Interviewer: The target is a DUF59 domain-containing protein from Lactobacillales.

Target sequence: MSDSLNELPTEQQIMNERILEQLELVIDPELGIDIVNLGLVYQVEYREQNIAYVLMTLTTPACPLADIIFDEVDKAVKSLEEVDEVELELSFYPPWQPDRMSRYARIALGFSG

Starting minibinder: DDKLKKAYKILRELANKFVNEMIENGFKEDIDELKKKYLKEILEVIEEFSDDIDNFEEYAYSAFDRFVDIYLALYLNQ

In silico complex, binder last:
């Protein structure tokens, strides 16, 4: 059942993937790695009225550079012609953990594990 | 912007070195001496970049501590 559904993606699934691709352009300035590979993006959803919903976190609630990241998210996702507005929701629950990082992100940090 | 990225890259490299030395020392009582050594190196980074980055001294210590926690978690999750 689920494998069948994955063979022909819906239009929303296509747009969600395109939103994620734009989010890969957004670099966390402290870690120097994009927010998708860091595991900071919890959910994306392309919605009616050309709204892109982004649920994300930060590595810490006290991140002094959060506004830079939020501004870059807005710009990157709005570069998609099909997106008129970005609704960004910040959540620290669950708290971010380093195990959310992809293998690529770990290597980029200089961790050979 | 470029200066900010460079400053944090140096701090990440210091945190990685600190964690590697902690691992090599087996988390022994010498950790306080190791912290003092790395505090000195962090102060050199602060001196280099404070004219370019507002409030960098506080950000540098906070970022270093967080980077240490990240590298420790990655080592333990191997």
């Amino acid at each position: 059942m689920s494998d069948s559904l994955n063979e022909l993606p819906t239009e929303q699934q296509i747009m969600n993937e395109r939103i994620l691709e734009q989010l890969e352009l957004v670099i966390d300035p402290e870690l120097g790695i994009d927010i998708v590979n860091l595991g900071l993006v919890y959910q994306v959803e392309y919605r009616e009225q050309n709204i892109a919903y982004v649920l994300m976190t930060l590595t810490t609630p006290a991140c002094p550079l959060a506004d830079i990241i939020f501004d870059e998210v807005d710009k990157a996702v709005k570069s998609l012609e099909e997106v008129d507005e970005v609704e960004l929701e910040l959540s620290f629950y669950p708290p971010w953990q380093p195990d959310r990082m992809s293998r690529y992100a770990r290597i980029a940090l200089g961790f050979s594990g | 912007d470029d200066k900010l990225k460079k400053a944090y890259k140096i701090l990440r490299e210091l945190a990685n070195k600190f964690v590697n030395e902690m691992i090599e020392n087996g988390f022994k009582e010498d950790i306080d001496e190791l912290k003092k050594k790395y505090l000195k190196e962090i102060l050199e980074v602060i001196e280099e970049f404070s004219d370019d980055i507002d409030n960098f001294e506080e950000y540098a210590y906070s970022a270093f501590d967080r980077f240490v926690d990240i590298y420790l978690a990655l080592y333990l999750n191997q």

Designer: All structures and effects on binding here are a model's predictions, with no experiment behind them.

Interviewer: What happens when the binder gets alanine in place of Arg66 and phenylalanine in place of Tyr75?

Designer: Predicted affinity falls sharply against the starting design, our reference, and no reliable pose emerges. Arg66 forms a salt bridge with the target's Glu30 and rests against its Thr59 and Thr60, while Tyr75 meets its Phe111. Alanine gives up both charge and reach, so it is the likelier culprit, though the mutations are not separated.

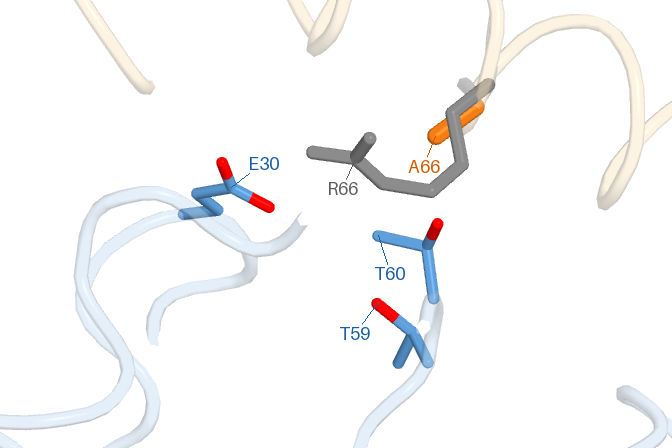
Alanine in place of Arg66, laid onto the earlier pose near Glu30, Thr59 and Thr60, with the old side chain gray, the new one orange and target residues blue. In every panel, a dashed line is a polar contact in that particular model; the text goes by what most predictions agree on, which may be fewer bonds.

Interviewer: And valine in place of Ala73, with threonine in place of Leu74?

Designer: That ranks far lower, without a trustworthy pose. Ala73 touches the target's Pro98, and Leu74 lies against its Pro98, Met101, Arg106 and Phe111. Threonine is shorter and more polar, and probably covers that largely oily patch poorly.

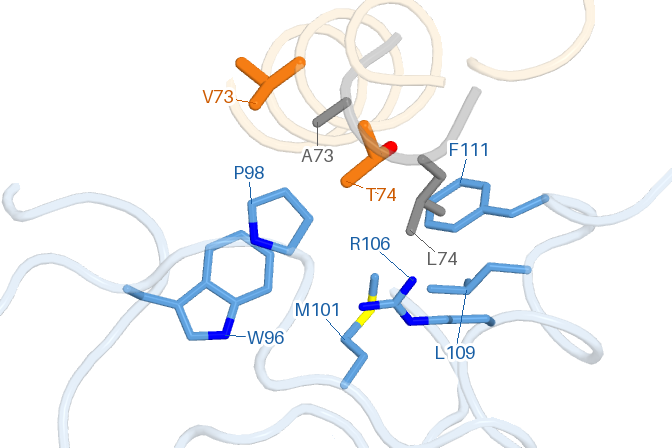
Valine and threonine in place of Ala73 and Leu74, near the target's Pro98, Met101, Arg106 and Phe111.

Interviewer: How about arginine in place of Tyr8 and phenylalanine in place of Tyr59?

Designer: The ranking is about level, so the reference stays. Tyr8 lies on the target's Glu30 and Leu65, whereas Arg8 hydrogen-bonds to the backbone of Pro29 and Glu30. The pose shifts, and the ring at binder position 59 moves from Pro64 to Glu30. The binder's Arg66 gains a salt bridge to Asp28, but its Arg12 loses a hydrogen bond to Glu30's backbone. Gains and losses seem to cancel.

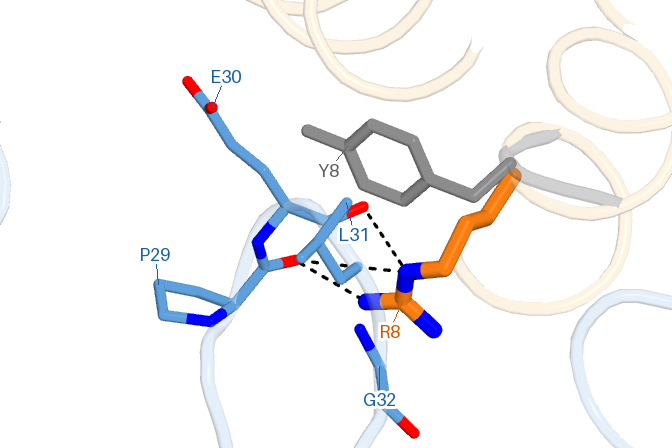
Arginine in place of Tyr8, with the old binder laid onto the new pose, beside the target's Pro29, Glu30, Leu31 and Gly32.

Interviewer: What about tyrosine in place of both Arg12 and Phe67?

Designer: Predicted affinity drops steeply, and the placement is uncertain. Both original residues touch the target's Leu31; Arg12 also bonds to Glu30's backbone, and Phe67 leans on Glu30. Losing that bond or pushing a hydroxyl into a snug spot could each be responsible.

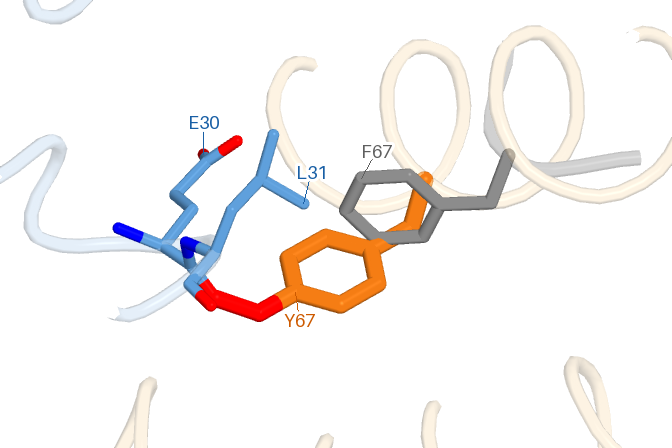
Tyrosine in place of Phe67, beside the target's Glu30 and Leu31.

Interviewer: Next is phenylalanine in place of Tyr8 and methionine in place of Leu74.

Designer: Predicted affinity holds about steady, and neither is kept. Phe8 retains the target's Glu30 and Leu65 and adds Pro29, suggesting the hydroxyl is dispensable. Met74 keeps Met101 and Phe111 but lets go of Pro98 and Arg106. Another long, oily side chain appears acceptable there.

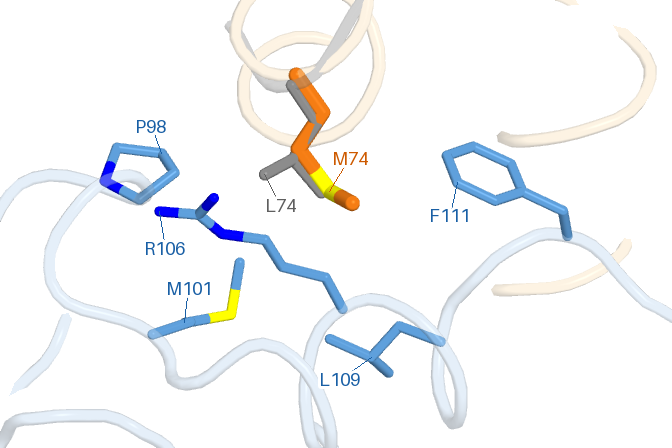
Methionine in place of Leu74, near the target's Pro98, Met101, Arg106 and Phe111.

Interviewer: Suppose we take asparagine in place of Phe67 and phenylalanine in place of Ile70.

Designer: It ranks much lower, and no pose is convincing. Asparagine removes the ring that covers the target's Glu30 and Leu31. Ile70 fits against the target's Leu31, Trp96 and Pro98, where a ring may be too bulky.

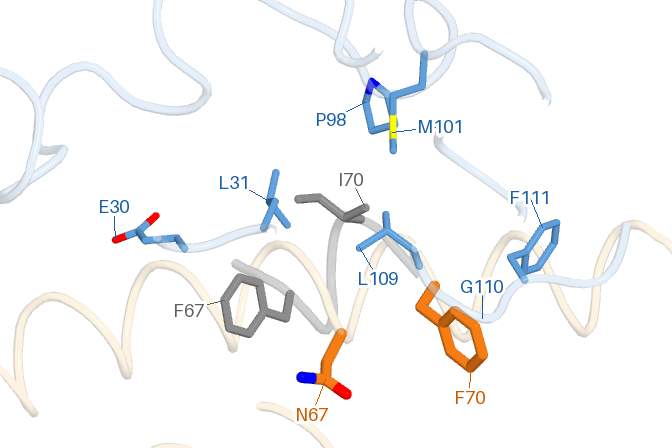
Asparagine and phenylalanine in place of Phe67 and Ile70, laid onto the earlier pose near the target's Glu30, Leu31 and Pro98.

Interviewer: And asparagine in place of Leu74, with serine in place of Asn77?

Designer: Predicted affinity falls a long way, with no dependable pose. Asn77 has no lasting target contact, so suspicion rests on position 74, where a polar amide replaces the leucine covering the target's Met101 and Phe111.

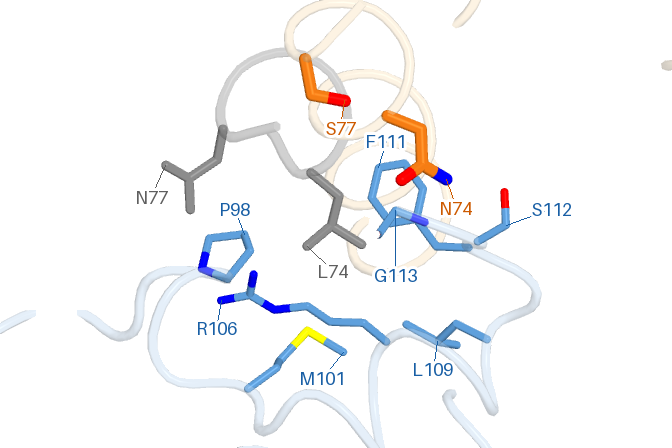
Asparagine and serine in place of Leu74 and Asn77, laid onto the earlier pose near the target's Pro98, Met101 and Phe111.

Interviewer: What comes of tyrosine in place of Arg66 and methionine in place of Phe67?

Designer: The design ranks lower. Tyr66 rests on the target's Glu30 and Leu31, but the salt bridge and threonine contacts are gone. Met67 keeps Glu30 and loses Leu31, and the binder's Ile70 leaves Pro98. Packing apparently makes up only part of the loss.

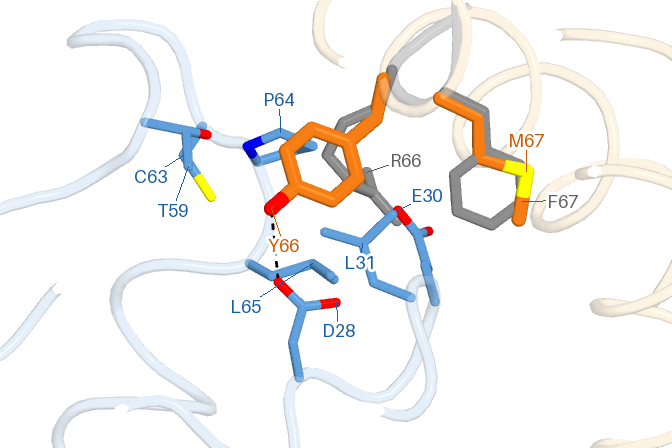
Tyrosine and methionine in place of Arg66 and Phe67, with the old binder laid onto the new pose, near the target's Glu30, Leu31 and Thr59.

Interviewer: How does leucine in place of Val19 fare, with phenylalanine in place of Tyr71?

Designer: Predicted affinity rises sharply, and this becomes the reference. Val19 has no steady target contact, but the longer leucine reaches the target's Phe111. Phe71 gives up tyrosine's hydrogen bond to the backbone of Leu109 and also settles against Phe111. Elsewhere, the binder's Gln78 gains hydrogen bonds to Ser112 and its Leu4 meets Pro29, although Ile70 loses Leu31. Enclosing Phe111 in nonpolar side chains plausibly explains the gain, which belongs to the pair.

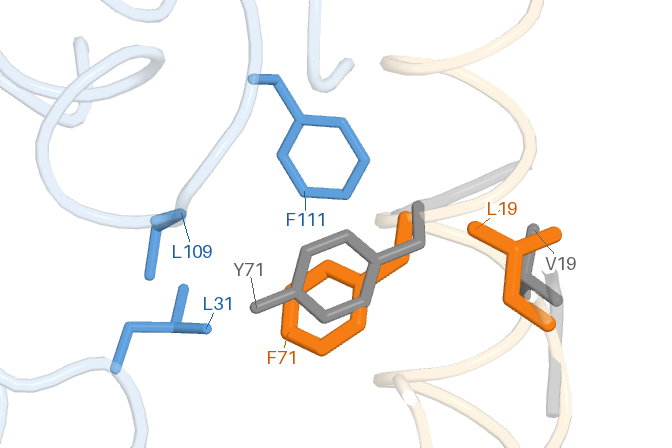
Leucine and phenylalanine in place of Val19 and Tyr71, near the target's Leu31, Leu109 and Phe111.

Interviewer: From there, what about methionine in place of Leu4 and isoleucine in place of Phe71?

Designer: That ranks well below the new reference. Met4 keeps the target's Leu65 but trades Pro29 for Ile68. Ile71 touches Leu109 instead of Phe111, and the binder's Leu74 loses Met101. New backbone hydrogen bonds from the binder's Arg12 and Asn16 do not compensate, which hints that the ring against Phe111 matters.

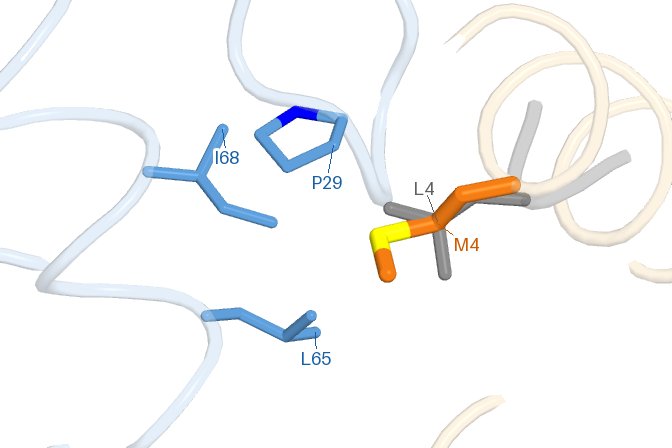
Methionine in place of Leu4, near the target's Pro29, Leu65 and Ile68.

Interviewer: And methionine in place of Ala73, with threonine in place of Leu74?

Designer: Predicted affinity falls heavily, and the model finds no firm pose. Ala73's contact with the target's Pro98 could be disturbed, but threonine is common to both rounds that alter this pair, pointing to the loss of leucine's packing.

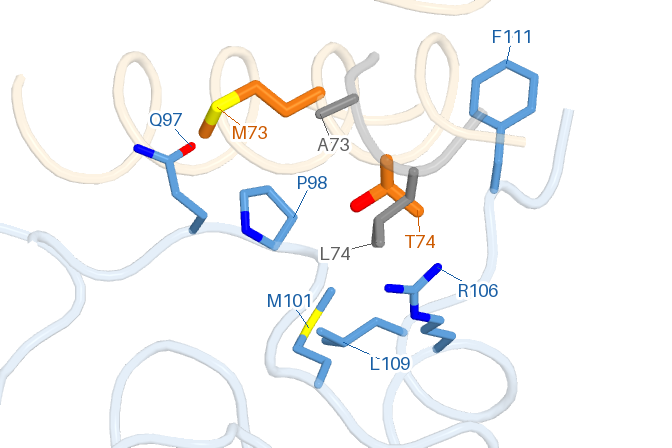
Methionine and threonine in place of Ala73 and Leu74, near the target's Pro98, Met101 and Phe111.

Interviewer: What does isoleucine in place of Tyr8 do, alongside tyrosine in place of Ile70?

Designer: The pair ranks far lower. Ile8 keeps the target's Glu30 but loses Leu65. Tyr70 leaves Trp96 and Pro98 for Leu31 and a hydrogen bond to the target's Thr59. As with phenylalanine earlier, a ring may not fit where isoleucine sits, though position 8 could share the blame.

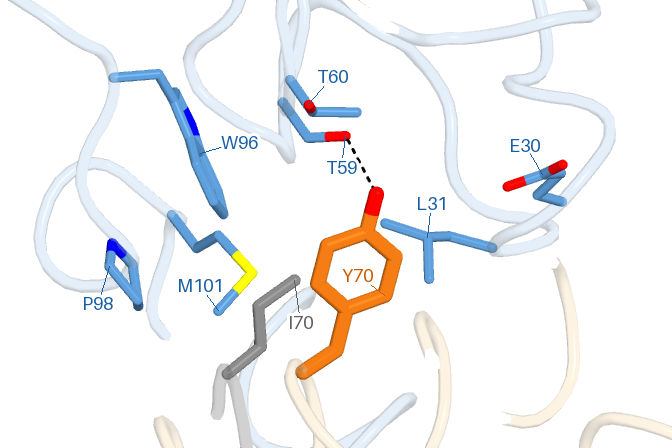
Tyrosine in place of Ile70, near the target's Leu31, Thr59, Trp96 and Pro98.

Interviewer: Then phenylalanine in place of Arg12 and serine in place of Leu74?

Designer: Predicted affinity plunges, leaving no credible pose. Phenylalanine's side chain cannot hydrogen-bond to the backbone of the target's Glu30, and serine is probably too small and polar for the patch around Met101. Either might suffice.

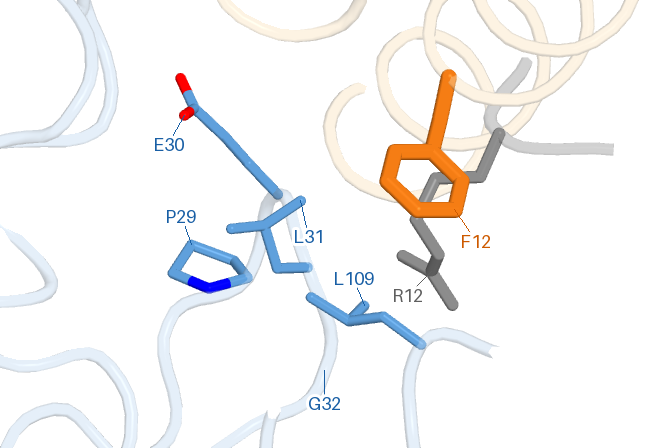
Phenylalanine in place of Arg12, near the target's Pro29, Glu30 and Leu31.

Interviewer: How about histidine in place of Arg66 and glutamate in place of Phe67?

Designer: It ranks much lower, again with its placement unresolved. Histidine is short and mostly neutral, a poor substitute in the salt bridge to the target's Glu30. Glutamate replaces a ring with a negative charge beside that same acid, so repulsion is likely.

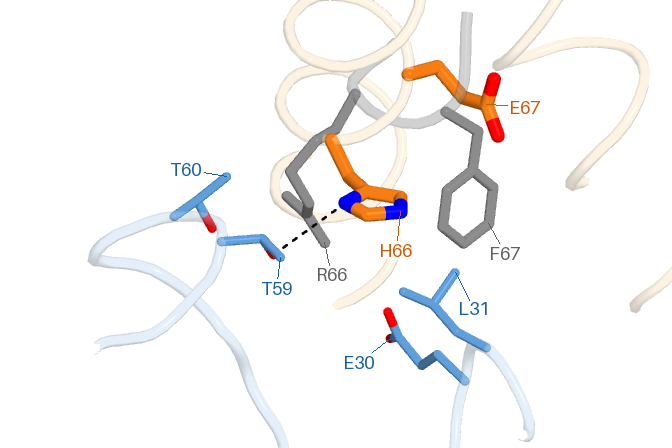
Histidine and glutamate in place of Arg66 and Phe67, near the target's Glu30, Leu31 and Thr60.

Interviewer: What follows from arginine in place of Asn16 and phenylalanine in place of Ala73?

Designer: Predicted affinity rises, and both join the reference. Asn16 only grazes the target's Leu109 and Phe111. Arginine hydrogen-bonds to the backbone of Leu109 and Gly110 and lies along Gly110 and Phe111; its long arm suits an exposed loop backbone. Phe73 keeps the target's Pro98 and adds Asp99. Either may contribute, and position 73 evidently has room for bulk.

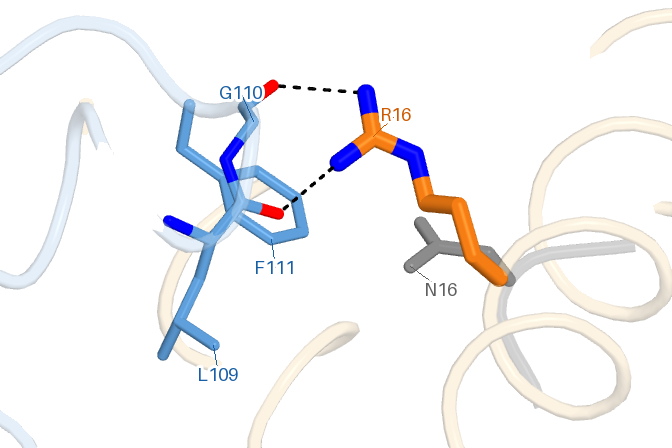
Arginine in place of Asn16, beside the target's Leu109, Gly110 and Phe111.

Interviewer: And phenylalanine in place of Lys5, with isoleucine in place of the binder's Glu29?

Designer: This ranks higher and becomes the reference. Lys5 makes no lasting contact, while Phe5 covers the target's Ile27 and Pro29, nonpolar surfaces that suit a ring. Binder position 29, in a loop, stays off the target before and after. Phe5 is the likelier source, though it is not tested alone.

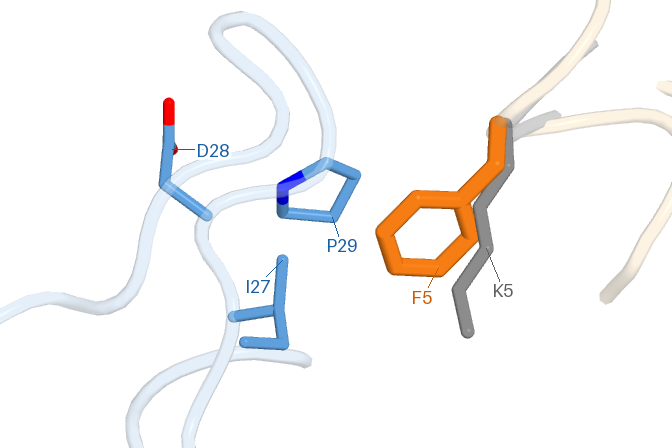
Phenylalanine in place of Lys5, beside the target's Ile27, Asp28 and Pro29.

Interviewer: What about glutamate in place of Tyr61 and threonine in place of Ala63?

Designer: Predicted affinity falls steeply. Neither original residue touches the target steadily, nor does Glu61, and Thr63 only brushes the target's Glu30. Yet the binder's Leu4 loses Pro29 and Leu65, and its Phe5 loses Ile27. Despite some new contacts elsewhere, the first helix seems less well seated.

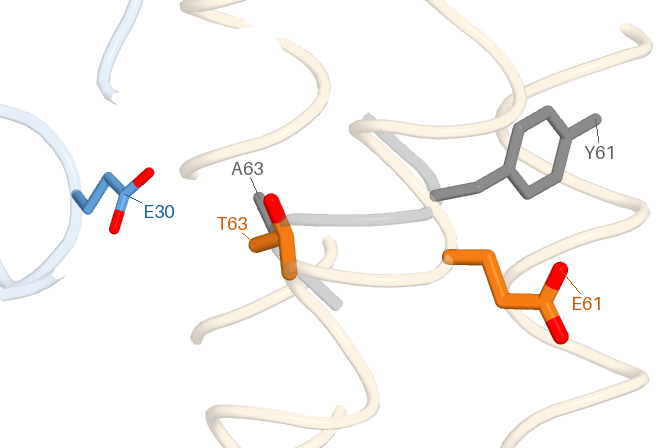
Glutamate and threonine in place of Tyr61 and Ala63, near the target's Glu30.

Interviewer: And arginine in place of Leu39, again with threonine in place of Ala63?

Designer: That too ranks far lower. Neither position holds a target contact, but the binder's Leu4, Phe5 and Arg16 lose their packing against Pro29, Ile27 and Gly110, respectively. The effect looks indirect, perhaps through how the binder's helices fit together.

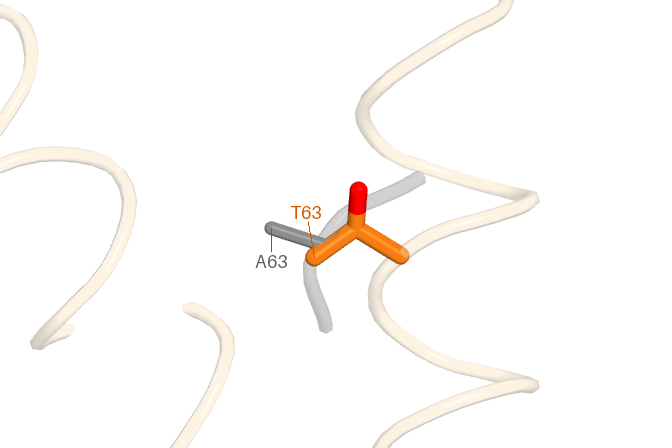
Threonine in place of Ala63, with no target residue close enough to be drawn.

Interviewer: What happens with lysine in place of Ser50 and threonine in place of Ala63?

Designer: Predicted affinity drops greatly. Position 50 stays off the target and Thr63 merely skims the target's Glu30, so the contacts don't explain it. Threonine is shared by all three of these rounds, and its branched side chain may suit this helix less well than alanine.

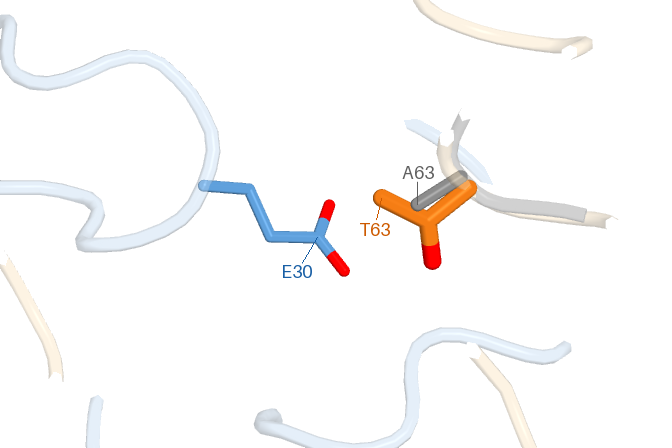
Threonine in place of Ala63, near the target's Glu30.

Interviewer: Which design is best overall?

Designer: The one carrying Phe5, Arg16, Leu19, Ile29, Phe71 and Phe73. It ranks far higher than the start, and its interface is predicted with confidence.

Final sequence: DDKLFKAYKILRELARKFLNEMIENGFKIDIDELKKKYLKEILEVIEEFSDDIDNFEEYAYSAFDRFVDIFLFLYLNQ

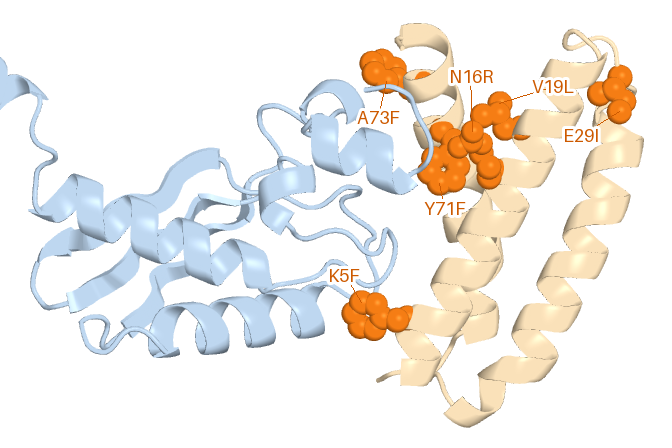
The whole final complex, with the target pale blue, the binder pale orange and side chains that differ from the start as orange spheres.

Interviewer: So what does this target want from a binder?

Designer: The predictions favor a binder that holds the loop around the target's Glu30 and the patch around its Phe111, with the caveat that every mutation came paired. At the loop, they favor binder arginines at 66 for the salt bridge and 12 for the backbone, phenylalanine at 67, and Leu4, Phe5 and a ring at 8 over Pro29 and its surroundings, though arginine is tolerated at 8.

Around the target's Phe111, they favor the binder's Leu19, Phe71 and Tyr75, with leucine or possibly methionine at 74, and Arg16 and Gln78 supplying hydrogen bonds at the rim. The binder's Ile70 and Phe73 cover the target's Pro98.

In the binder, they argue against small or polar residues at 74, rings at 12 or 70, replacing Arg66 or Phe67, and threonine at 63, even though that position hardly meets the target.